# Shaping a minibinder for DNA polymerase III subunit chi

The target is the chi subunit of DNA polymerase III, the enzyme that copies bacterial chromosomes, here from Rhodoferax sp.

Target sequence: MTAVAFHFNVSDRLNYVCRLLRKAVASGSRIVVTGSTADLVAVDVALWAVSPTDFVTHCLQDASATALAVSSVVLVEDCRPHVDCTVLLNLGPNVPTGFDVFERVIEVVSHDDDERRLARAKWRFYAQAGCPLTQYDLQKAKS

The site lies mostly between target W48 and S72, a stretch of helix, loop and strand. The binder is a 72-residue minibinder with three helices, and it starts without a reliable docking position.

Starting sequence: DEERELARERKNNEKNFELFAELLEESGTDDDKREFEEIYKKFETFTTKATLVKIVKGLARLMRRVLASEAR

Modelled complex:
Amino acid sequence: MTAVAFHFNVSDRLNYVCRLLRKAVASGSRIVVTGSTADLVAVDVALWAVSPTDFVTHCLQDASATALAVSSVVLVEDCRPHVDCTVLLNLGPNVPTGFDVFERVIEVVSHDDDERRLARAKWRFYAQAGCPLTQYDLQKAKS
Amino acid sequence: DEERELARERKNNEKNFELFAELLEESGTDDDKREFEEIYKKFETFTTKATLVKIVKGLARLMRRVLASEAR
């Protein structure tokens, strides 16, 4: 069953996403990131400069078979299963079709009221689907 | 502990160099391959973290360019 984690009250969504991807890759995960074209372009640029001494190997869905095989992160506009990817990071407004083939789904929610409203709808969907749910409230972690 | 962190960063970057070499055999120009070899030579001999920072920036820029040309 797919486990879903919501990270709420994220002040710099892009930076936080890059930090999550970096940690997940370091622990051996291969990740699919889905979202709008604008979101994926921003993530693409940021992953090349995530650390002064490291970067996250990644490519877009359209890349060659060799590039897909060597990449730890695949950026996908339409969520389709990829071999050996067990984690889905969703930047889009809706629950992605096909999320349930992944072991884990990560949702990242900023302070934006529209994003919060969409997140509550996604939470209810995942709950109704029987997914274990965890939340991390970054505002409470900032004491 | 700093030596352990630098060793991990080196090991991770060794993996990145291996993956990029594989990609370049299928997709890279002769100029890309020469640039990769120059960066790799610096990687084989670096002794400071500051030098590693420059090497990693160069490698990332090269791979980004190669992947961009594959997308057409």
């Amino acid at each position: 069953m797919t486990a879903v984690a919501f990270h709420f009250n994220v002040s710099d969504r892009l930076n936080y996403v890059c930090r999550l991807l970096r940690k997940a890759v370091a622990s051996g995960s291969r990740i699919v990131v889905t979202g709008s074209t604008a979101d994926l372009v921003a993530v693409d640029v940021a992953l090349w400069a995530v650390s002064p001494t490291d970067f996250v190997t990644h490519c877009l869905q359209d890349a060659s078979a060799t590039a897909l095989a060597v990449s730890s992160v695949v950026l996908v506009e339409d969520c389709r299963p990829h071999v050996d990817c067990t984690v889905l990071l969703n930047l889009g407004p809706n629950v992605p079709t096909g999320f349930d083939v992944f072991e884990r789904v990560i949702e990242v929610v900023s302070h934006d009221d529209d994003e919060r409203r969409l997140a509550r709808a996604k939470w209810r969907f995942y709950a109704q689907a029987g997914c274990p749910l965890t939340q991390y409230d970054l505002q409470k972690a900032k004491s | 502990d700093e030596e352990r962190e630098l060793a991990r960063e080196r090991k991770n970057n060794e993996k990145n160099f291996e993956l990029f070499a594989e990609l370049l055999e299928e997709s890279g120009t002769d100029d890309d391959k020469r640039e990769f070899e120059e960066i790799y030579k610096k990687f084989e001999t670096f002794t400071t973290k500051a030098t590693l920072v420059k090497i990693v920036k160069g490698l990332a820029r090269l791979m980004r360019r190669v992947l961009a040309s594959e997308a057409r």

Every structure and outcome here is computed, and none is measured. Each mutant is made from, and compared with, the best design so far, called the incumbent.

## Helix 1 and helix 3

The first mutant changes F to R at position 20, in helix 1, where no contacts can yet be assigned. Does this raise, lower or preserve predicted binding?

Result: It lowers it. The binder still has no dependable placement, so contacts cannot explain the loss.

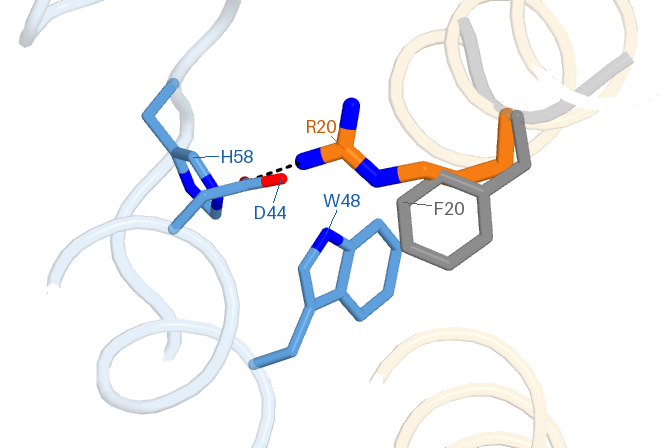
F to R at position 20 near target D44, W48 and H58, with the old binder laid onto the new pose, the old side chain gray, the new one orange and target residues blue. Only one of the repeated predictions is pictured each time, with dashes for its possible hydrogen bonds; only those that persist from model to model count as bonds in the text.

Next come N to R at position 13 in helix 1 and V to K at position 53 in helix 3, neither with known partners. Would this mutant be expected to bind better or worse than the incumbent?

Result: Worse. Its docking is also too uncertain to interpret, and the starting design stays.

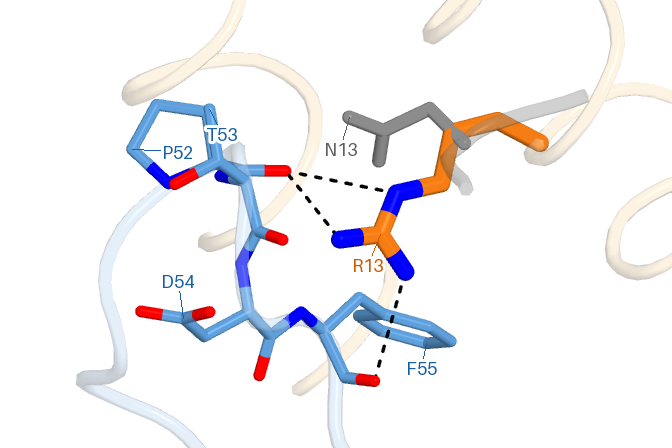
N to R at position 13, beside target P52, T53, D54 and F55.

Binder L19, in helix 1, likewise has no established contacts. Does L to Q at position 19 make a weaker binder?

Result: No, the predicted binding is far stronger, and this becomes the incumbent. The binder now docks convincingly. Its Q19 hydrogen-bonds to target T57, S72 and the backbone of V70, and rests against T57 and V70. An amide can both donate and accept hydrogen bonds, so it probably anchors the helix where leucine could offer only a greasy surface.

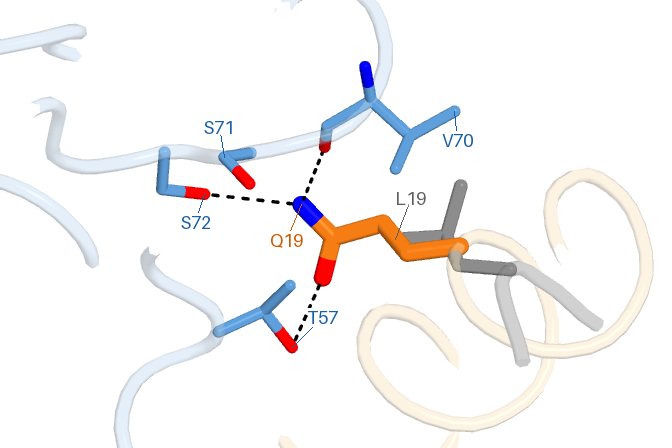
L to Q at position 19, with target T57, V70, S71 and S72.

Binder N16 touches target F55 and hydrogen-bonds to its backbone and to target T57, while binder L67, in helix 3, lies against target W48. True or false: N to Y at position 16 with L to W at position 67 changes binding very little.

Result: False; predicted binding deteriorates sharply, and the docking becomes unreliable. Either large ring could crowd the interface, but the pair cannot be separated.

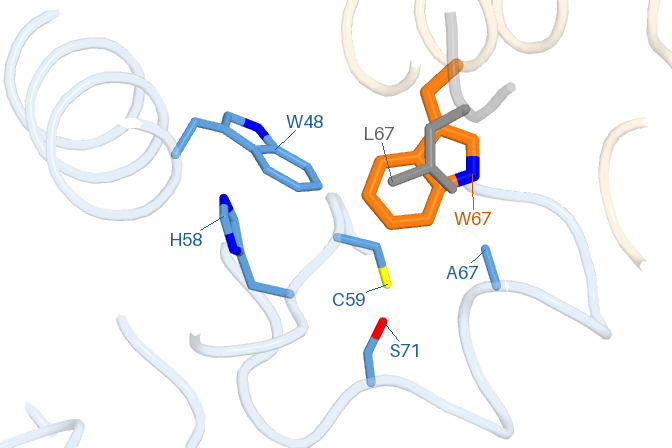
L to W at position 67, near target W48, H58 and C59.

Now N to A at position 16 comes alone, replacing the amide that bonds to target F55 and T57. Does modelled binding rise, fall or hold?

Result: It falls a long way. A16 still touches target F55, and binder A60 and L67 gain contacts with target W48 and C59, respectively. The asparagine's hydrogen bonds are gone, however, and in this design nothing seems to make up for them.

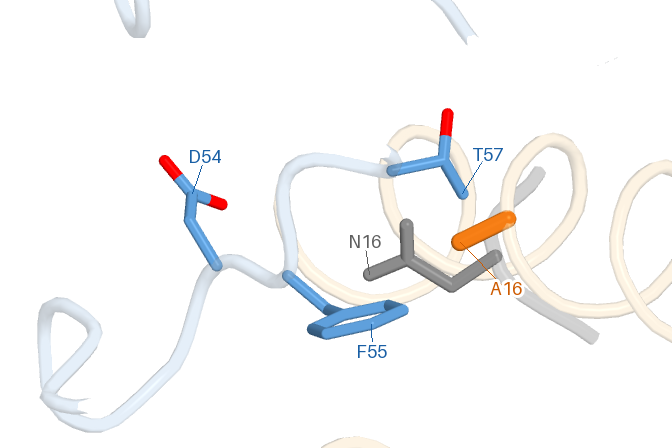
N to A at position 16, with target D54, F55 and T57.

## Around the target's P52 to F55 loop

Binder E9, in helix 1, touches and hydrogen-bonds to target T53, and binder R64, in helix 3, leans on target W48. Would E to Y at position 9 with R to Q at position 64 bind better or worse?

Result: Better in the prediction, and both are kept. Y9 lies against target T53 without the hydrogen bond, Q64 still meets target W48, and binder N13 now touches target D54. The tyrosine ring may cover the threonine well, though either mutation could be responsible.

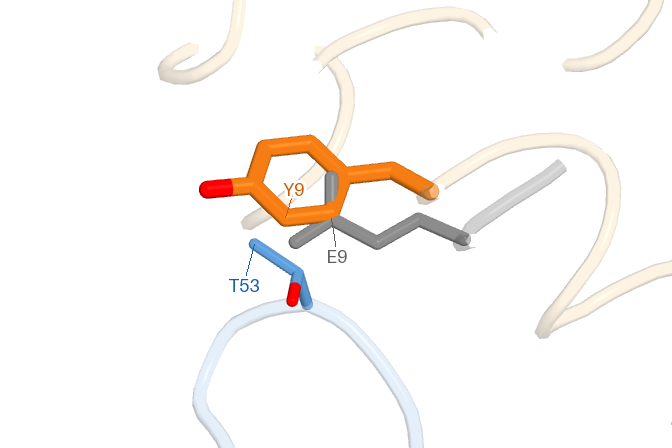
E to Y at position 9, beside target T53.

In helix 3, binder V53 contacts target P52, and binder V56 sits against target T53, D54 and F55. Do V to F at position 53 and V to N at position 56 weaken binding?

Result: Yes, the mutant is predicted to be much weaker, with no trustworthy docking. Extra bulk at 53, a polar group at 56, or both may spoil the close fit against this loop.

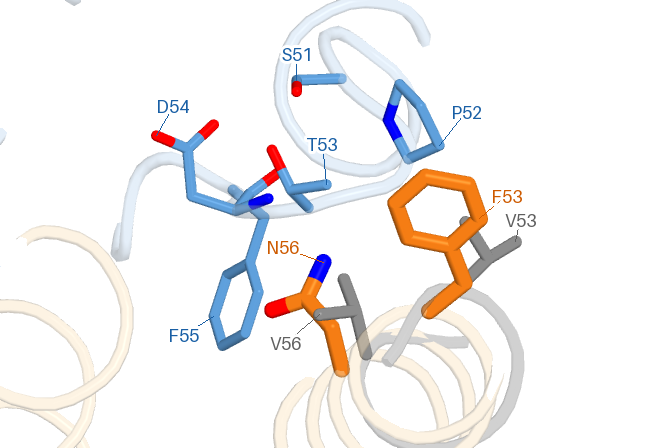
V to N at position 56 and V to F at position 53, along target S51 to F55.

This mutant combines D to S at position 1, N to A at position 16, V to I at position 53 and A to R at position 71. Binder D1 and A71, at opposite ends of the chain, have no lasting contacts; N16 bonds to target F55 and T57, and V53 touches target P52. True or false: binding hardly changes.

Result: False; predicted binding improves, and all four carry forward. R71 forms a salt bridge with target D62, I53 keeps target P52, A16 touches target F55, and S1 stays free. Binder N13 now hydrogen-bonds to the backbone of target F55, while packing on target D54 recedes.

Alanine at 16 is costly in the earlier design, so context matters. N13 may take over part of its job, or the salt bridge may offset the loss, but no single mutation can be credited.

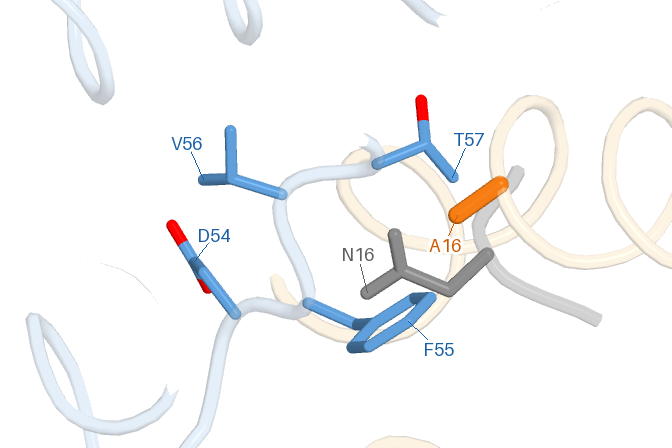
N to A at position 16, with target D54, F55, V56 and T57.

## Target W48 and the edge near S64

Binder S27, in helix 1, only grazes target S64, and binder Y40, in helix 2, makes no regular contact. Do S to D at position 27 and Y to L at position 40 raise, lower or preserve binding?

Result: They lower predicted binding greatly, even though D27 gains a hydrogen bond to target S64. L40 stays off the target, and the contacts do not explain the drop. Perhaps the tyrosine supports the binder's own fold.

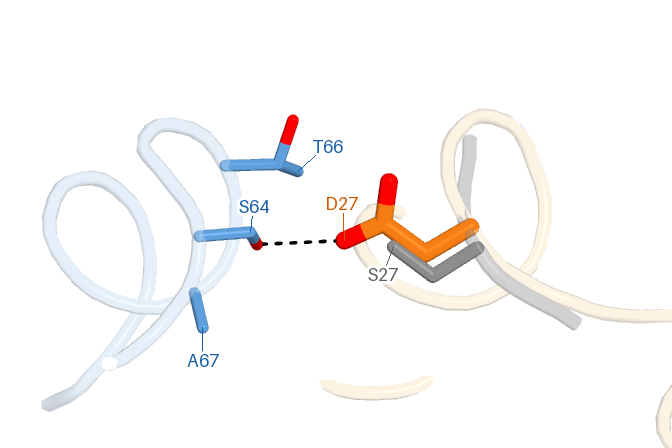
S to D at position 27, near target S64, T66 and A67.

Binder F20 has no settled partner on the target, while binder A60, in helix 3, touches target F55. Would F to L at position 20 with A to K at position 60 bind better or worse?

Result: Better, as modelled, making this the incumbent. K60 lies against target W48 and F55 and hydrogen-bonds to the backbone of target W48 and S51. Lysine seems well suited, with a hydrocarbon stem for the rings and an amine for backbone carbonyls. L20 makes no lasting contact, but could contribute indirectly.

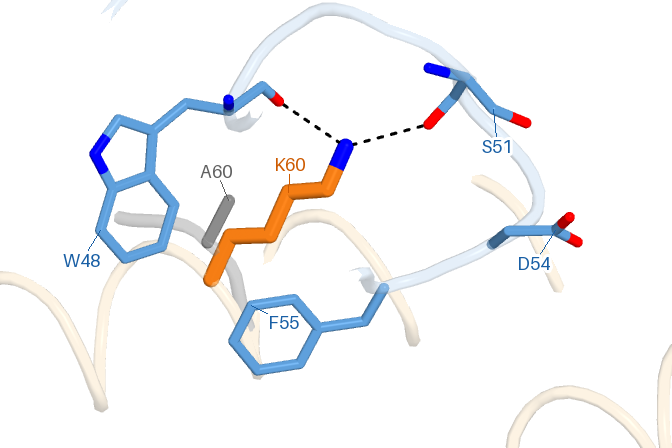
A to K at position 60, among target W48, S51, D54 and F55.

Also in helix 3, binder L59 contacts target F55, and binder E70 touches and hydrogen-bonds to target S64. Is the binder weaker with L to F at position 59 and E to N at position 70?

Result: No, just equivalent in the prediction, so the incumbent stays. F59 still meets target F55 as nearby contacts rearrange, and N70 only brushes target S64. That hydrogen bond appears dispensable here.

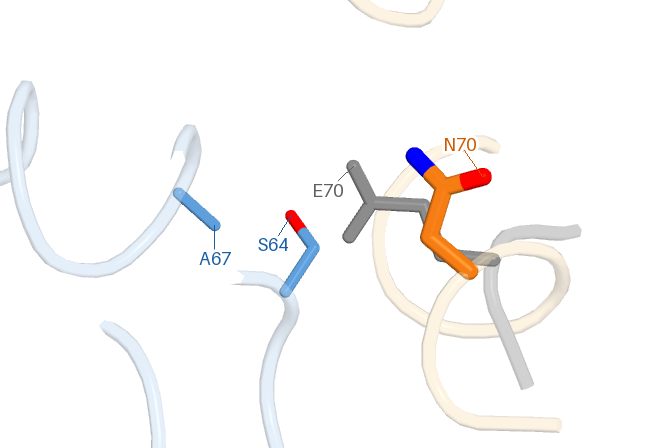
E to N at position 70, near target S64 and A67.

S to D at position 27 returns, now with R to Q at position 72, the binder's last residue. Neither old side chain holds a contact in this incumbent. True or false: binding changes very little.

Result: True, by the prediction, and neither is kept. D27 again bonds to target S64 with no evident benefit, and Q72 stays free. This points to the removal of binder Y40 as the earlier problem, although the incumbent has changed since then.

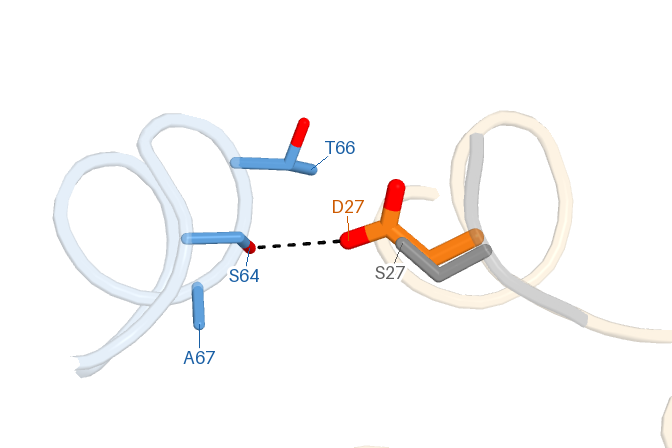
S to D at position 27, with target S64, T66 and A67.

## The face of helix 1 and the start of helix 2

Binder A16 touches target F55, L23 covers target T66 and A67, L52 meets target T53, and R71 pairs with target D62. The mutations are A to E at position 16, L to R at position 23, L to F at position 52 and R to M at position 71. Does binding rise, fall or hold?

Result: Predicted binding falls steeply, and the binder shifts. E16 bonds to target T57 while binder Q19 loses that bond, and binder N13 lets go of the target backbone. R23 bonds to target S72 but sits near the like charge of target R30. F52 keeps target T53, and M71 cannot form the salt bridge. The new hydrogen bonds apparently fail to repay the disruption.

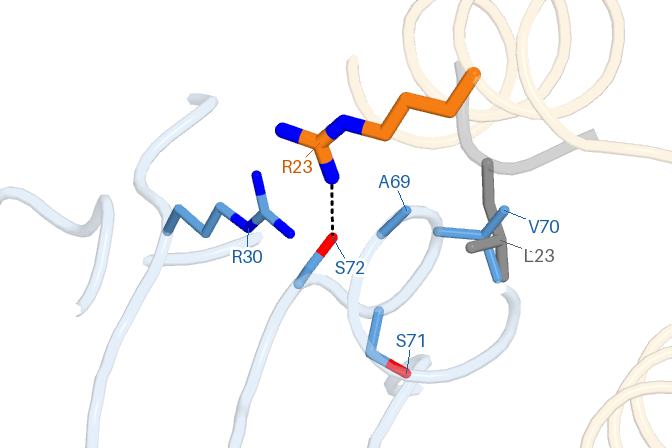
L to R at position 23 near target R30, V70 and S72, with the old binder laid onto the new pose.

Binder D30, early in helix 2, has no persistent target contact. Would D to P at position 30 bind better or worse?

Result: Neither; predicted binding is about the same, and D30 stays. P30 is also clear of the target, and proline is often tolerated at the beginning of a helix.

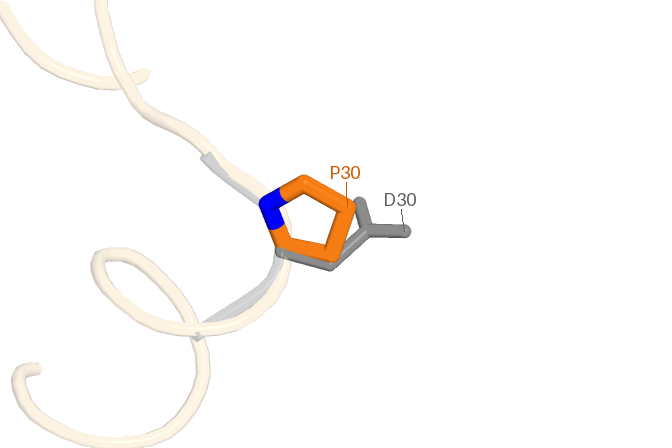
D to P at position 30, with no target residue close enough to draw.

Binder N12 skims target A26 and D54, L23 covers target T66 and A67, Q64 meets target W48, and E70 bonds to target S64. Do N to L at position 12, L to K at position 23, Q to S at position 64 and E to I at position 70 weaken binding?

Result: Yes, predicted binding is far weaker, and the placement is too uncertain to read contacts from. Again a large loss accompanies a positive charge at 23, which is suggestive, though the other mutations could share the blame.

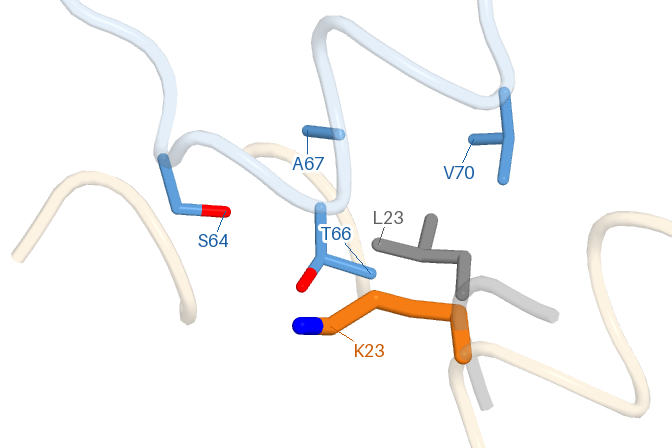
L to K at position 23, near target S64, T66, A67 and V70.

## Target T66 and the aromatic pair, W48 and F55

Binder E26, in helix 1, rests on target T66, and binder L59 on target F55. True or false: E to L at position 26 with L to F at position 59 makes little difference.

Result: True; computed binding is about level, and the incumbent remains. Both new side chains keep the same partners, suggesting that these spots accept more than one kind of residue.

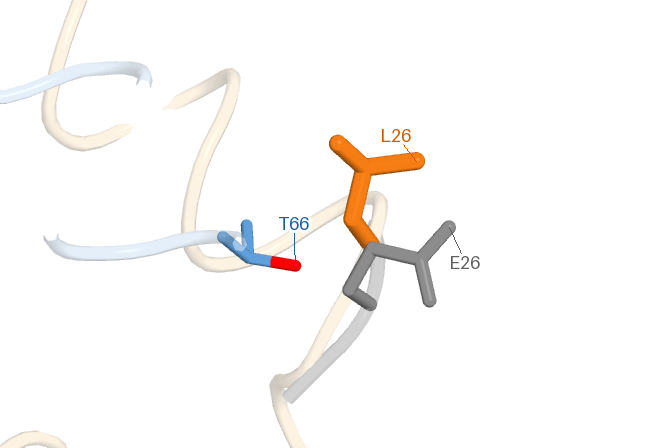
E to L at position 26, beside target T66.

Binder K60 spans target W48 and F55 and bonds to the target backbone, while binder E70 bonds to target S64. Do K to L at position 60 and E to S at position 70 raise, lower or preserve binding?

Result: They lower predicted binding severely. L60 still touches both rings but cannot make lysine's hydrogen bonds, and S70 scarcely reaches target S64. Since an earlier mutant tolerates losing the bond at 70, the missing amine at 60 is the likelier cause.

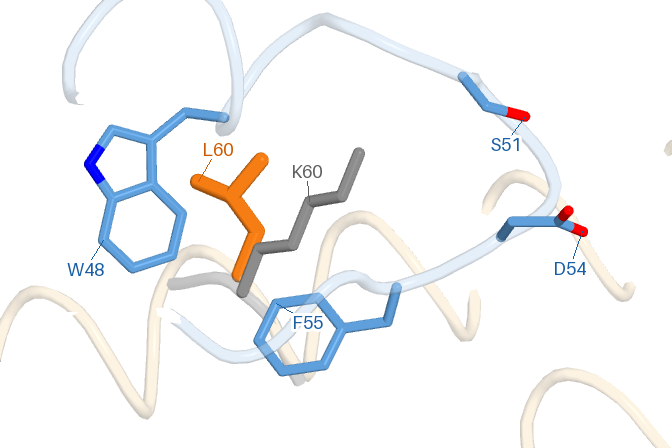
K to L at position 60, among target W48, S51, D54 and F55.

Binder L59 and Q64 lie against target F55 and W48, respectively. Would L to F at position 59 with Q to E at position 64 bind better or worse?

Result: Neither; the prediction is about the same, and they are not kept. F59 stays on target F55, and E64 adds a hydrogen bond to target W48. That bond may merely replace one with water.

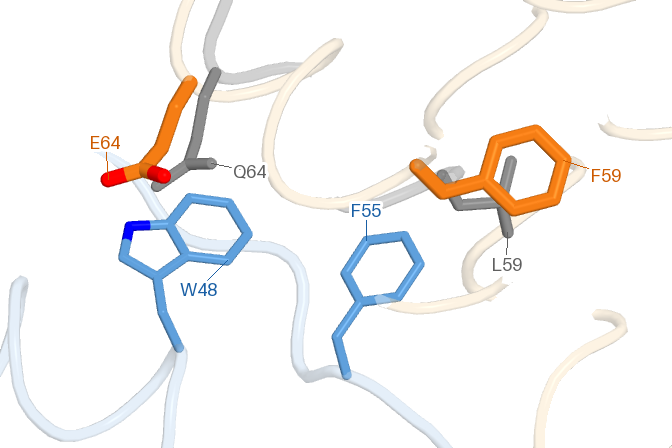
Q to E at position 64 and L to F at position 59, with target W48 and F55.

## The whole interface

The best design is the incumbent that introduces L20 and K60, and it also carries S1, Y9, A16, Q19, I53, Q64 and R71. It is predicted to bind far better than the start, with a confidently modelled interface.

Final sequence: SEERELARYRKNNEKAFEQLAELLEESGTDDDKREFEEIYKKFETFTTKATLIKIVKGLKRLMQRVLASERR

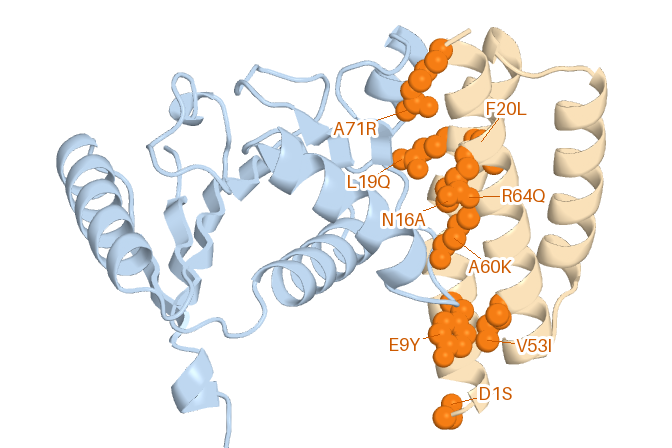
The final complex, with the target pale blue, the binder pale orange and side chains that differ from the start as orange spheres.

On helix 1, the predictions most clearly favor glutamine at 19, bonding to target T57, S72 and the backbone of V70. This is the only gain traced to a lone mutation. The favored design also has tyrosine at 9 on target T53, asparagine at 13 for the target's loop backbone, and leucine at 23 over target T66 and A67.

On helix 3, they favor aliphatic side chains at 52, 53 and 56 against the target's P52 to F55 loop, leucine or phenylalanine at 59, and nonpolar residues at 63 and 67 on target W48. Lysine at 60 supplies both packing and backbone hydrogen bonds, and arginine at 71 pairs with target D62.

The predictions disfavor removing the hydrogen bonds at binder position 16 without compensation. Mutants with several changes also warn, less specifically, against large rings at 16, 53 or 67, a polar residue at 56, positive charge at 23, leucine at 60 and loss of the tyrosine at 40. Extra hydrogen bonds from 27 or 64 bring no predicted gain, so preserving the polar anchors and the close packing around them appears to matter more.